# Designing a minibinder against a DUF4351 domain-containing protein

The target is a DUF4351 domain-containing protein from Chromatiaceae.

Target sequence: MATGFAARFTEQGRQQGETHLVLRLLNRRVGSVPDAYRQRIESLPVDQIETLGEDLLDFTGPADLEAWLARH

Starting binder: SILERGQEWAEEAGEELVDFMSKLEKIEDEDEMDLIEEIEEETEEIEEGVDELGPAFPFKFRLLKKMVRTIKRKIKELKKKLAQ

Here is the predicted structure of the unmutated complex.
């Protein structure tokens, strides 16, 4: 029980850190992300947050983020 | 703490890699070959730091490694284009 409990807390911290990193890089890549898009990104499943992170260097501007969100 | 420094380092490294890609995308002339080589050296230094993250931060490791590979691929393409 104690090891499972600690593992869940570590998982939550990892997930929050992943979202924070991806949003930070995205803001730098395409400029300021509107609050509506930020909220949607914060609600994405972890798998999609990680995919967004892997895709962001392919973006050249905010329209690419908008298109990405339309597909996910 | 060590975990906090690793997270801060990873964020700074990621931002530098984004800036490197943006700079590379604007290069059109062999007069900027020194800049390309400077970015290549700094990218290799970041890669070494990413390798130190690996066990502690699996996603950050994968993301930064992918970004490094993307930048290395862009550099190779630029060098080939500018040599023609």
């Amino acid at each position: 029980m104690a090891t499972g409990f600690a593992a869940r807390f570590t998982e939550q911290g990892r997930q929050q850190g992943e979202t924070h990193l991806v949003l930070r890089l995205l803001n730098r890549r395409v400029g300021s992300v509107p609050d509506a898009y930020r909220q949607r990104i914060e609600s994405l499943p972890v798998d999609q947050i990680e995919t967004l992170g892997e895709d962001l260097l392919d973006f050249t501007g905010p329209a690419d983020l908008e298109a990405w969100l339309a597909r996910h | 703490s060590i975990l906090e420094r690793g997270q801060e380092w990873a964020e700074e490294a990621g931002e530098e890699l984004v800036d490197f890609m943006s700079k590379l995308e604007k290069i059109e002339d062999e007069d900027e070959m020194d800049l390309i080589e400077e970015i290549e050296e700094e990218t290799e230094e970041i890669e070494e730091g990413v390798d130190e993250l690996g066990p502690a931060f699996p996603f950050k490791f994968r993301l930064l490694k992918k970004m490094v590979r993307t930048i290395k691929r862009k550099i190779k393409e630029l060098k080939k284009k500018l040599a023609q």

All structures and outcomes here are computed predictions, and none is measured in the laboratory.

## Trial 1

Problem: What happens when the starting binder takes S22->N in helix 1 and K60->E in helix 3?

Solution: The calculation favors the pair, and this design becomes the template, the running best on which trials build. N22 keeps serine's hydrogen bond to target R29, and its longer amide also reaches the backbone of target R28. K60 rests against target L21, whereas E60 only grazes it. The added bond may explain the gain, but neither substitution is tested alone.

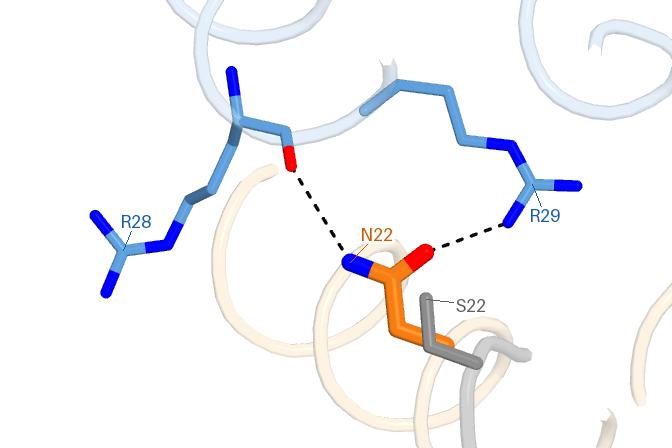
S22->N beside target R28 and R29, with the old side chain gray, the new one orange and target residues blue. These views use one predicted model apiece and draw its polar contacts as dashes; the text goes by what most predictions agree on, which may be fewer bonds.

## Trial 2

Problem: How do T70->K and R73->K, both in helix 3, compare with the template?

Solution: They score about level with it and are not kept. K70 lies against target L57, as threonine does, and adds a salt bridge to target D58 and a hydrogen bond to the backbone of target E54. Neither residue at 73 makes a lasting contact. Securing a flexible lysine may cost as much as its new bonds return.

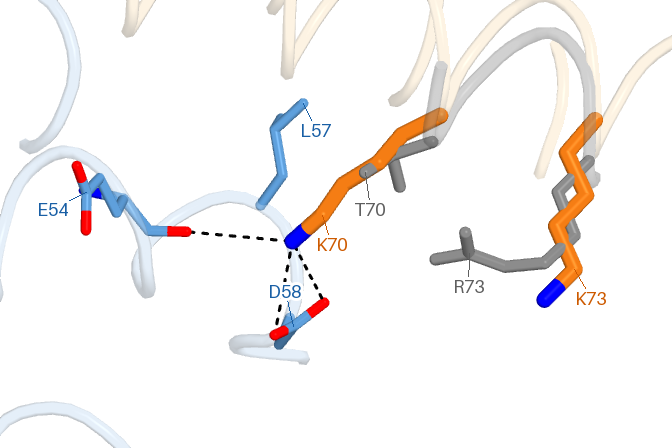
T70->K and R73->K, with target E54, L57 and D58.

## Trial 3

Problem: What follows from K74->L in helix 3 and A83->P in the binder's tail?

Solution: The variant scores above the template and replaces it. Neither position steadily touches the target, before or after. Elsewhere, binder Q7 and E11 gain packing against target G17 and H20, respectively, while binder L63 and T70 lose theirs against target L21 and L57. Binder E60 also comes near the like-charged target E18. These mixed shifts do not clearly explain the gain.

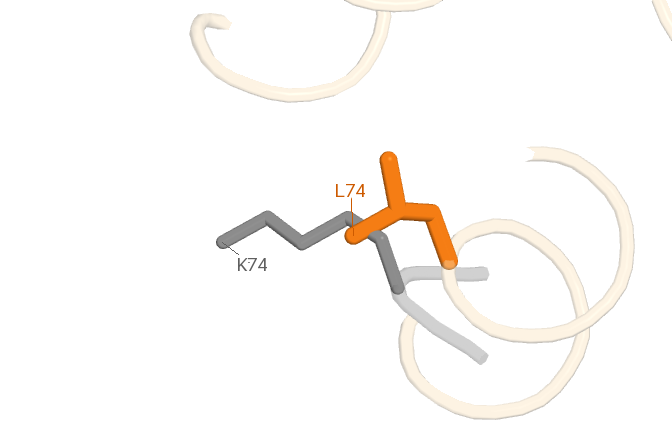
K74->L, with no target residue near enough to draw.

## Trial 4

Problem: Where do V18->M in helix 1 and E60->I in helix 3 leave the design?

Solution: The calculation has no real preference, so the template stays. M18 meets the same target residues as valine: L25, R28 and R29. I60 still touches target L21 but gives up both the template's salt bridge to target R8 and its like-charge approach to target E18, changes that may cancel.

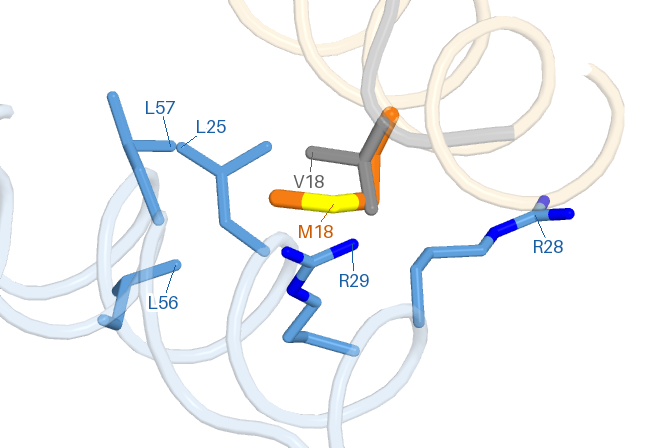
V18->M, with target L25, R28 and R29.

## Trial 5

Problem: How does helix 3 take F59->Y together with L63->I?

Solution: The pair is strongly disfavored and is dropped. Y59 retains phenylalanine's packing against target E18 and E50 but loses target V22. L63 sits against target G53 and E54, whereas I63 only skims target L25 and G53. Isoleucine branches closer to the backbone and may fit this surface poorly, though either substitution could contribute.

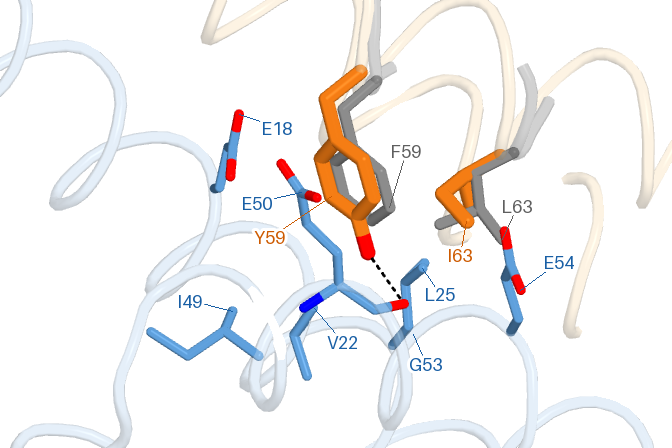
F59->Y and L63->I, with target E18, V22, L25, E50 and G53.

## Trial 6

Problem: And if F59->Y comes with E25->D in helix 1?

Solution: This design scores about even with the template, which stands. The shorter D25 preserves the salt bridge to target R29. Y59 again loses target V22, but here it hydrogen-bonds to the backbone of target E50. Tyrosine can thus be accommodated, which casts suspicion on L63->I in trial 5.

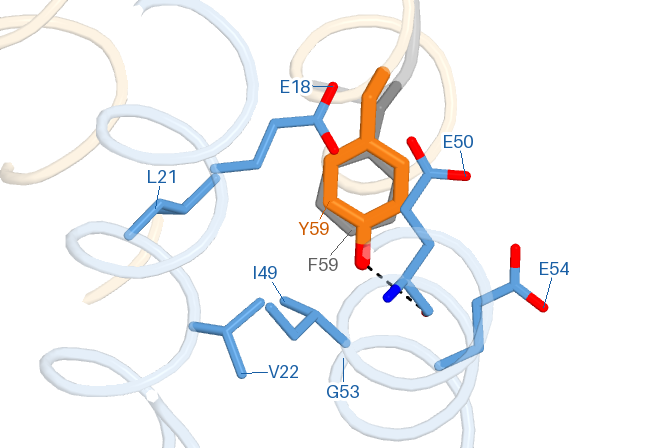
F59->Y, with target E18, V22 and E50.

## Trial 7

Problem: What comes of D19->E in helix 1 and L63->K in helix 3?

Solution: They score far below the template and are discarded. The variant cannot be placed reliably on the target, so its contacts are unknown. In the template, D19 forms a salt bridge with target R28, and L63 covers target G53. Glutamate preserves the charge at 19, making a charged lysine in leucine's close-packed site the likelier cause.

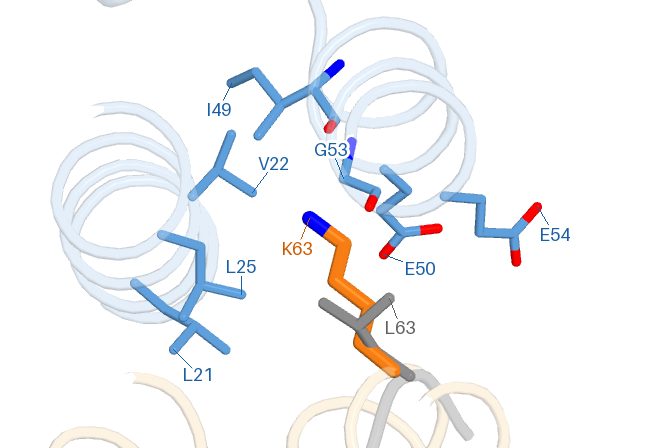
L63->K laid onto the template's pose, with target L21, G53 and E54.

## Trial 8

Problem: How do L3->F and E11->Q, both in helix 1, fare?

Solution: They are neither favored nor disfavored, and the template remains. L3 brushes target R8, while F3 leans on target R14. Q11 keeps glutamate's packing against target H20, L21 and R24. It trades the R24 salt bridge for a hydrogen bond, and bonds to the backbone of target G17 instead of to H20. A charge at binder position 11 appears dispensable.

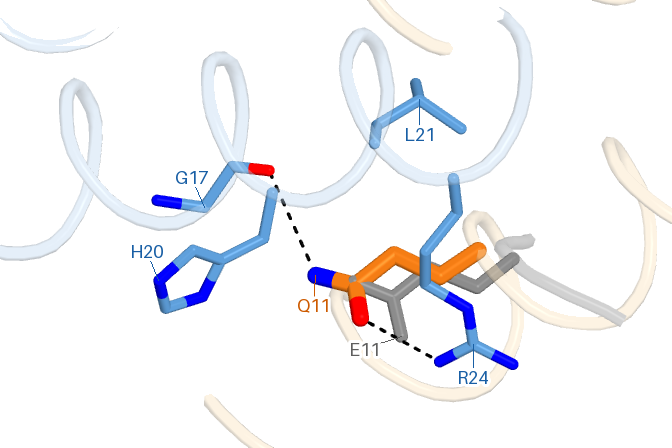
E11->Q, with target G17, H20, L21 and R24.

## Trial 9

Problem: What is the effect of E15->L in helix 1 with F59->W in helix 3?

Solution: The result is roughly a tie, and neither is kept. L15 loses glutamate's salt bridges to target R24 and R28, but lies against both and reaches target L25. The larger W59 keeps phenylalanine's partners and adds target L21, G53 and a hydrogen bond to target E54. Packing lost elsewhere, including binder V18 against target L25, may help offset these additions.

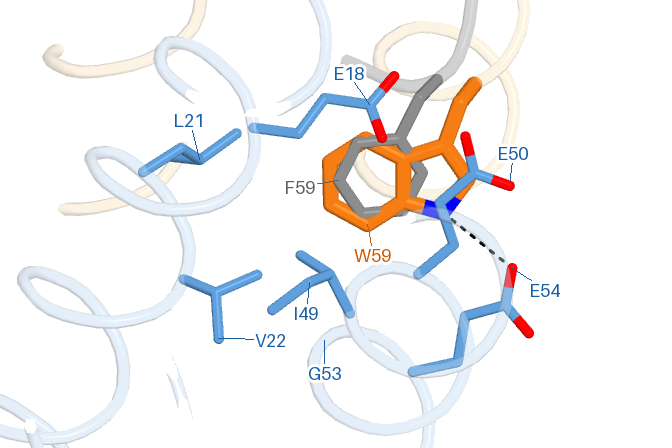
F59->W, with target E18, L21, V22, E50, G53 and E54.

## Trial 10

Problem: Suppose F59->Y is paired with K66->R, farther along helix 3. What then?

Solution: The design scores on a par with the template and is set aside. Y59 behaves as in trial 6. R66 keeps lysine's contact with target L57 and adds a salt bridge to target E54. As in trial 2, an extra ion pair brings no evident gain, perhaps because water competes for these charges.

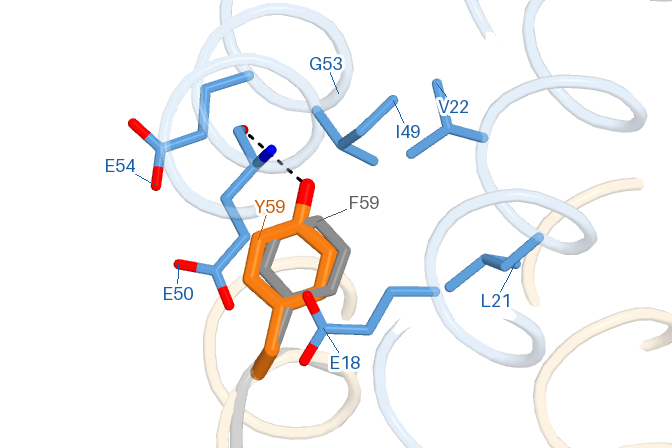
F59->Y, with target E18, V22, E50 and E54.

## Trial 11

Problem: What about F59->H and K66->W at those same positions?

Solution: The calculation heavily disfavors them, and the template is retained. No dependable arrangement of the complex emerges. Histidine is smaller and more polar than phenylalanine and may suit target V22 poorly, while tryptophan may be too bulky where K66 meets target L57. The two effects cannot be separated.

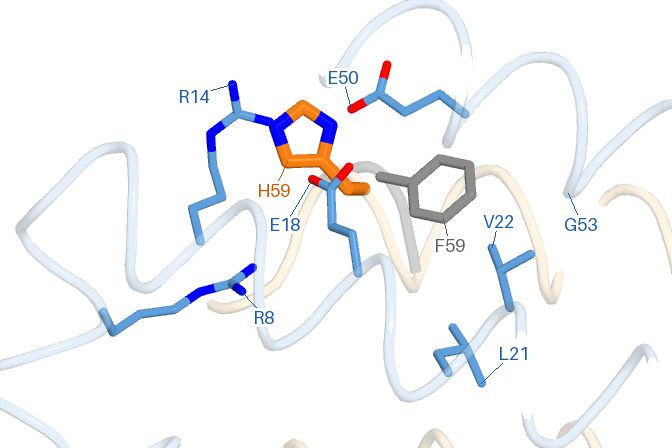
F59->H laid onto the template's pose, with target E18, V22 and E50.

## Trial 12

Problem: How does the design respond to N22->E in helix 1 alongside F59->Y?

Solution: It scores below the template and is not adopted. E22 forms a salt bridge with target R29 in place of asparagine's hydrogen bonds to that residue and the backbone of target R28. Y59 makes the same contacts as in the level trials 6 and 10, so the lost backbone bond is a plausible cause.

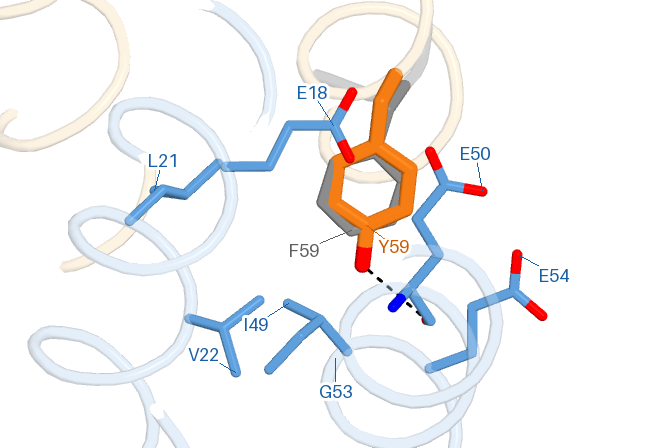
F59->Y, with target E18, L21, V22 and E50.

## Trial 13

Problem: Where do E11->A in helix 1 and M67->E in helix 3 land?

Solution: They come out about equal to the template, which carries on. A11 retains only packing against target R24, losing the salt bridge and its contacts with target H20 and L21. Binder E8 now pairs with target R24 and may compensate. E67 touches target L57 as methionine does, presumably through the nonpolar stem of its side chain.

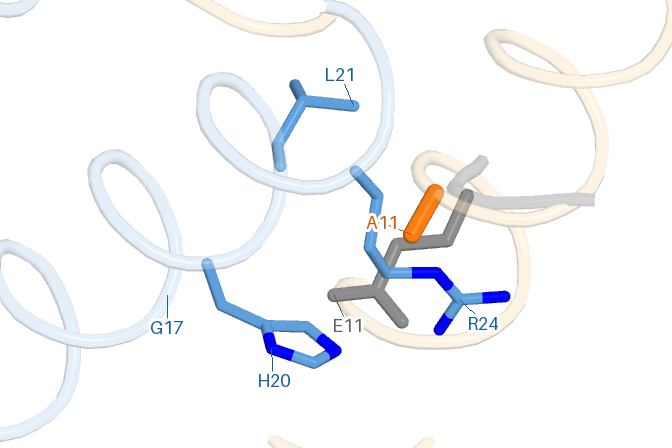
E11->A, with target H20, L21 and R24.

## Trial 14

Problem: What do L3->D in helix 1 and K66->M in helix 3 do?

Solution: The calculation is essentially indifferent, so neither goes forward. Binder position 3 swaps a glancing contact with target R8 for one with target A6. M66 lies along target L57, like lysine, and also meets target E54. A long, flexible side chain may matter more here than a positive charge.

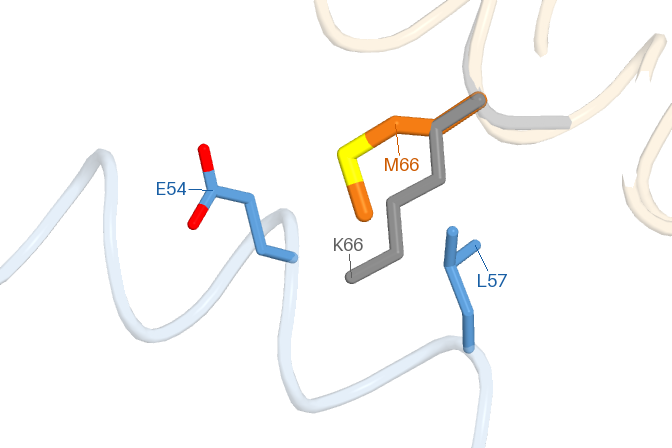
K66->M, with target E54 and L57.

## Trial 15

Problem: How does N22->E in helix 1 combine with L63->N in helix 3?

Solution: The combination falls far below the template and is rejected. The prediction yields no trustworthy placement from which to read contacts. N22->E accompanies a smaller loss in trial 12, which suggests further harm from N63. Its short, polar amide would poorly replace leucine's packing against target G53 and E54.

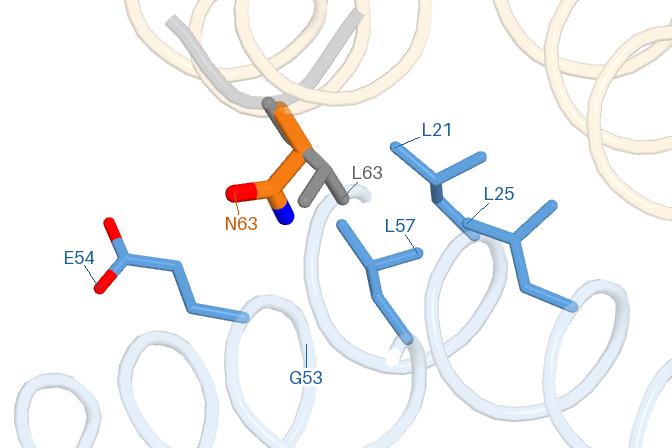
L63->N laid onto the template's pose, with target L25, G53 and E54.

## Trial 16

Problem: What happens with E25->G in helix 1 and F59->G in helix 3?

Solution: They are disfavored by a wide margin, leaving the template in place. G25 loses the salt bridge to target R29. G59 makes a backbone hydrogen bond to target E18, but the ring's packing against target E18, V22 and E50 is gone. Glycine also tends to destabilize helices, so both the interface and the fold may suffer.

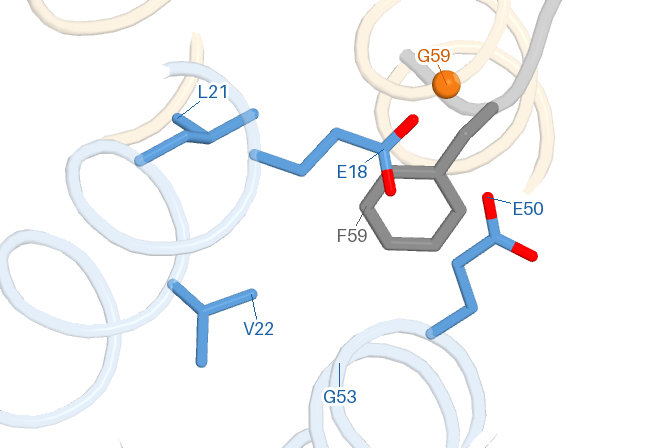
F59->G, with target E18, V22 and E50.

## Trial 17

Problem: How does helix 1 take E11->D and E15->R?

Solution: The variant scores far below the template and is not kept. D11 holds the hydrogen bond to target H20 but loses its packing and its salt bridge to target R24. R15 puts positive charge beside target R24 and R28, where glutamate pairs with both. Since trials 9 and 13 tolerate losing either acid, repulsion is the likelier explanation.

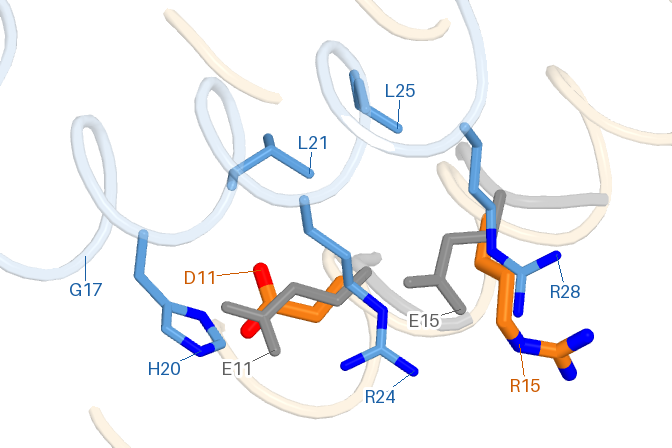
E11->D and E15->R, with target H20, R24 and R28.

## Trial 18

Problem: What results from L3->W in helix 1 and L63->Y in helix 3?

Solution: The calculation strongly disfavors the pair, and the template stands. W3 settles against target F5. Y63 loses leucine's contact with target E54 but touches target L21, L25, G53 and L57, and hydrogen-bonds to the G53 backbone. These richer contacts do not explain the loss. Binder position 3 tolerates other substitutions, so the suspect is tyrosine, which may be too large for its site.

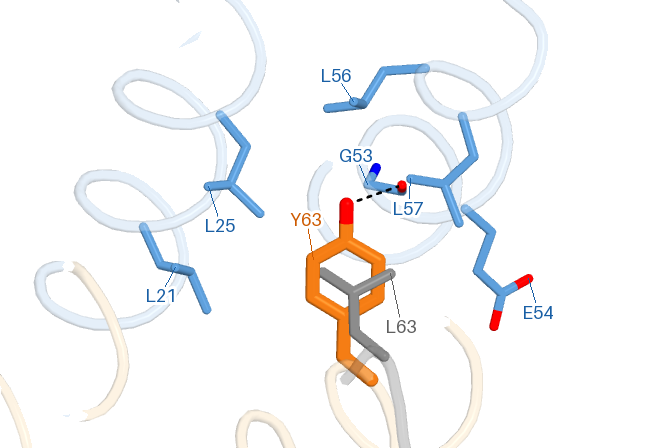
L63->Y, with target L21, L25, G53 and L57.

## What the predictions favor

The best design overall comes from trial 3. It carries S22->N, K60->E, K74->L and A83->P, scores far above the start, and has a confidently predicted interface.

Final binder: SILERGQEWAEEAGEELVDFMNKLEKIEDEDEMDLIEEIEEETEEIEEGVDELGPAFPFEFRLLKKMVRTIKRLIKELKKKLPQ

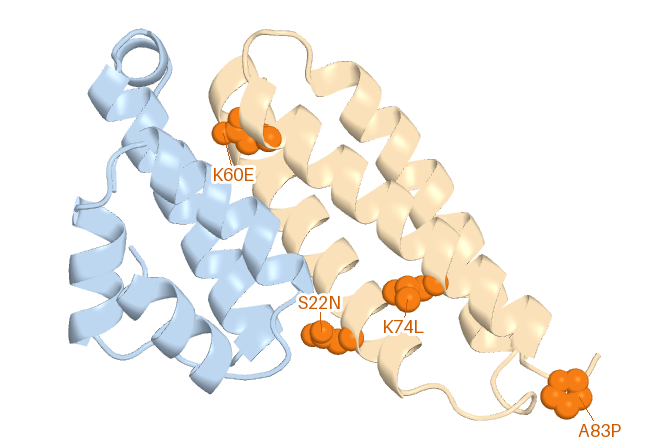
The final complex, with the target pale blue, the binder pale orange and side chains that differ from the start as orange spheres.

Along binder helix 1, the predictions favor an acidic face opposite the target's arginines. Binder E11, E15, D19 and E25 form salt bridges across target R24, R28 and R29, while binder V18 supplies nonpolar packing against target L25. Neutral residues are tolerated at 11 or 15, but a positive charge at 15 looks best avoided. At 22, the preference appears to be asparagine, which reaches the target's backbone.

Along binder helix 3, they favor a large aromatic ring at 59 and leucine at 63. Tyrosine or tryptophan can stand in for F59, whereas histidine and glycine appear only in large losses. Every design that replaces L63, whether with isoleucine, lysine, asparagine or tyrosine, scores far below the template, although each also carries a second substitution. Binder positions 66 and 67, against target L57, accept several long, flexible side chains, and extra salt bridges nearby bring no clear gain. The computed preference is to preserve the ring over target V22 and the leucine against target G53, and to avoid small or charged replacements at either site.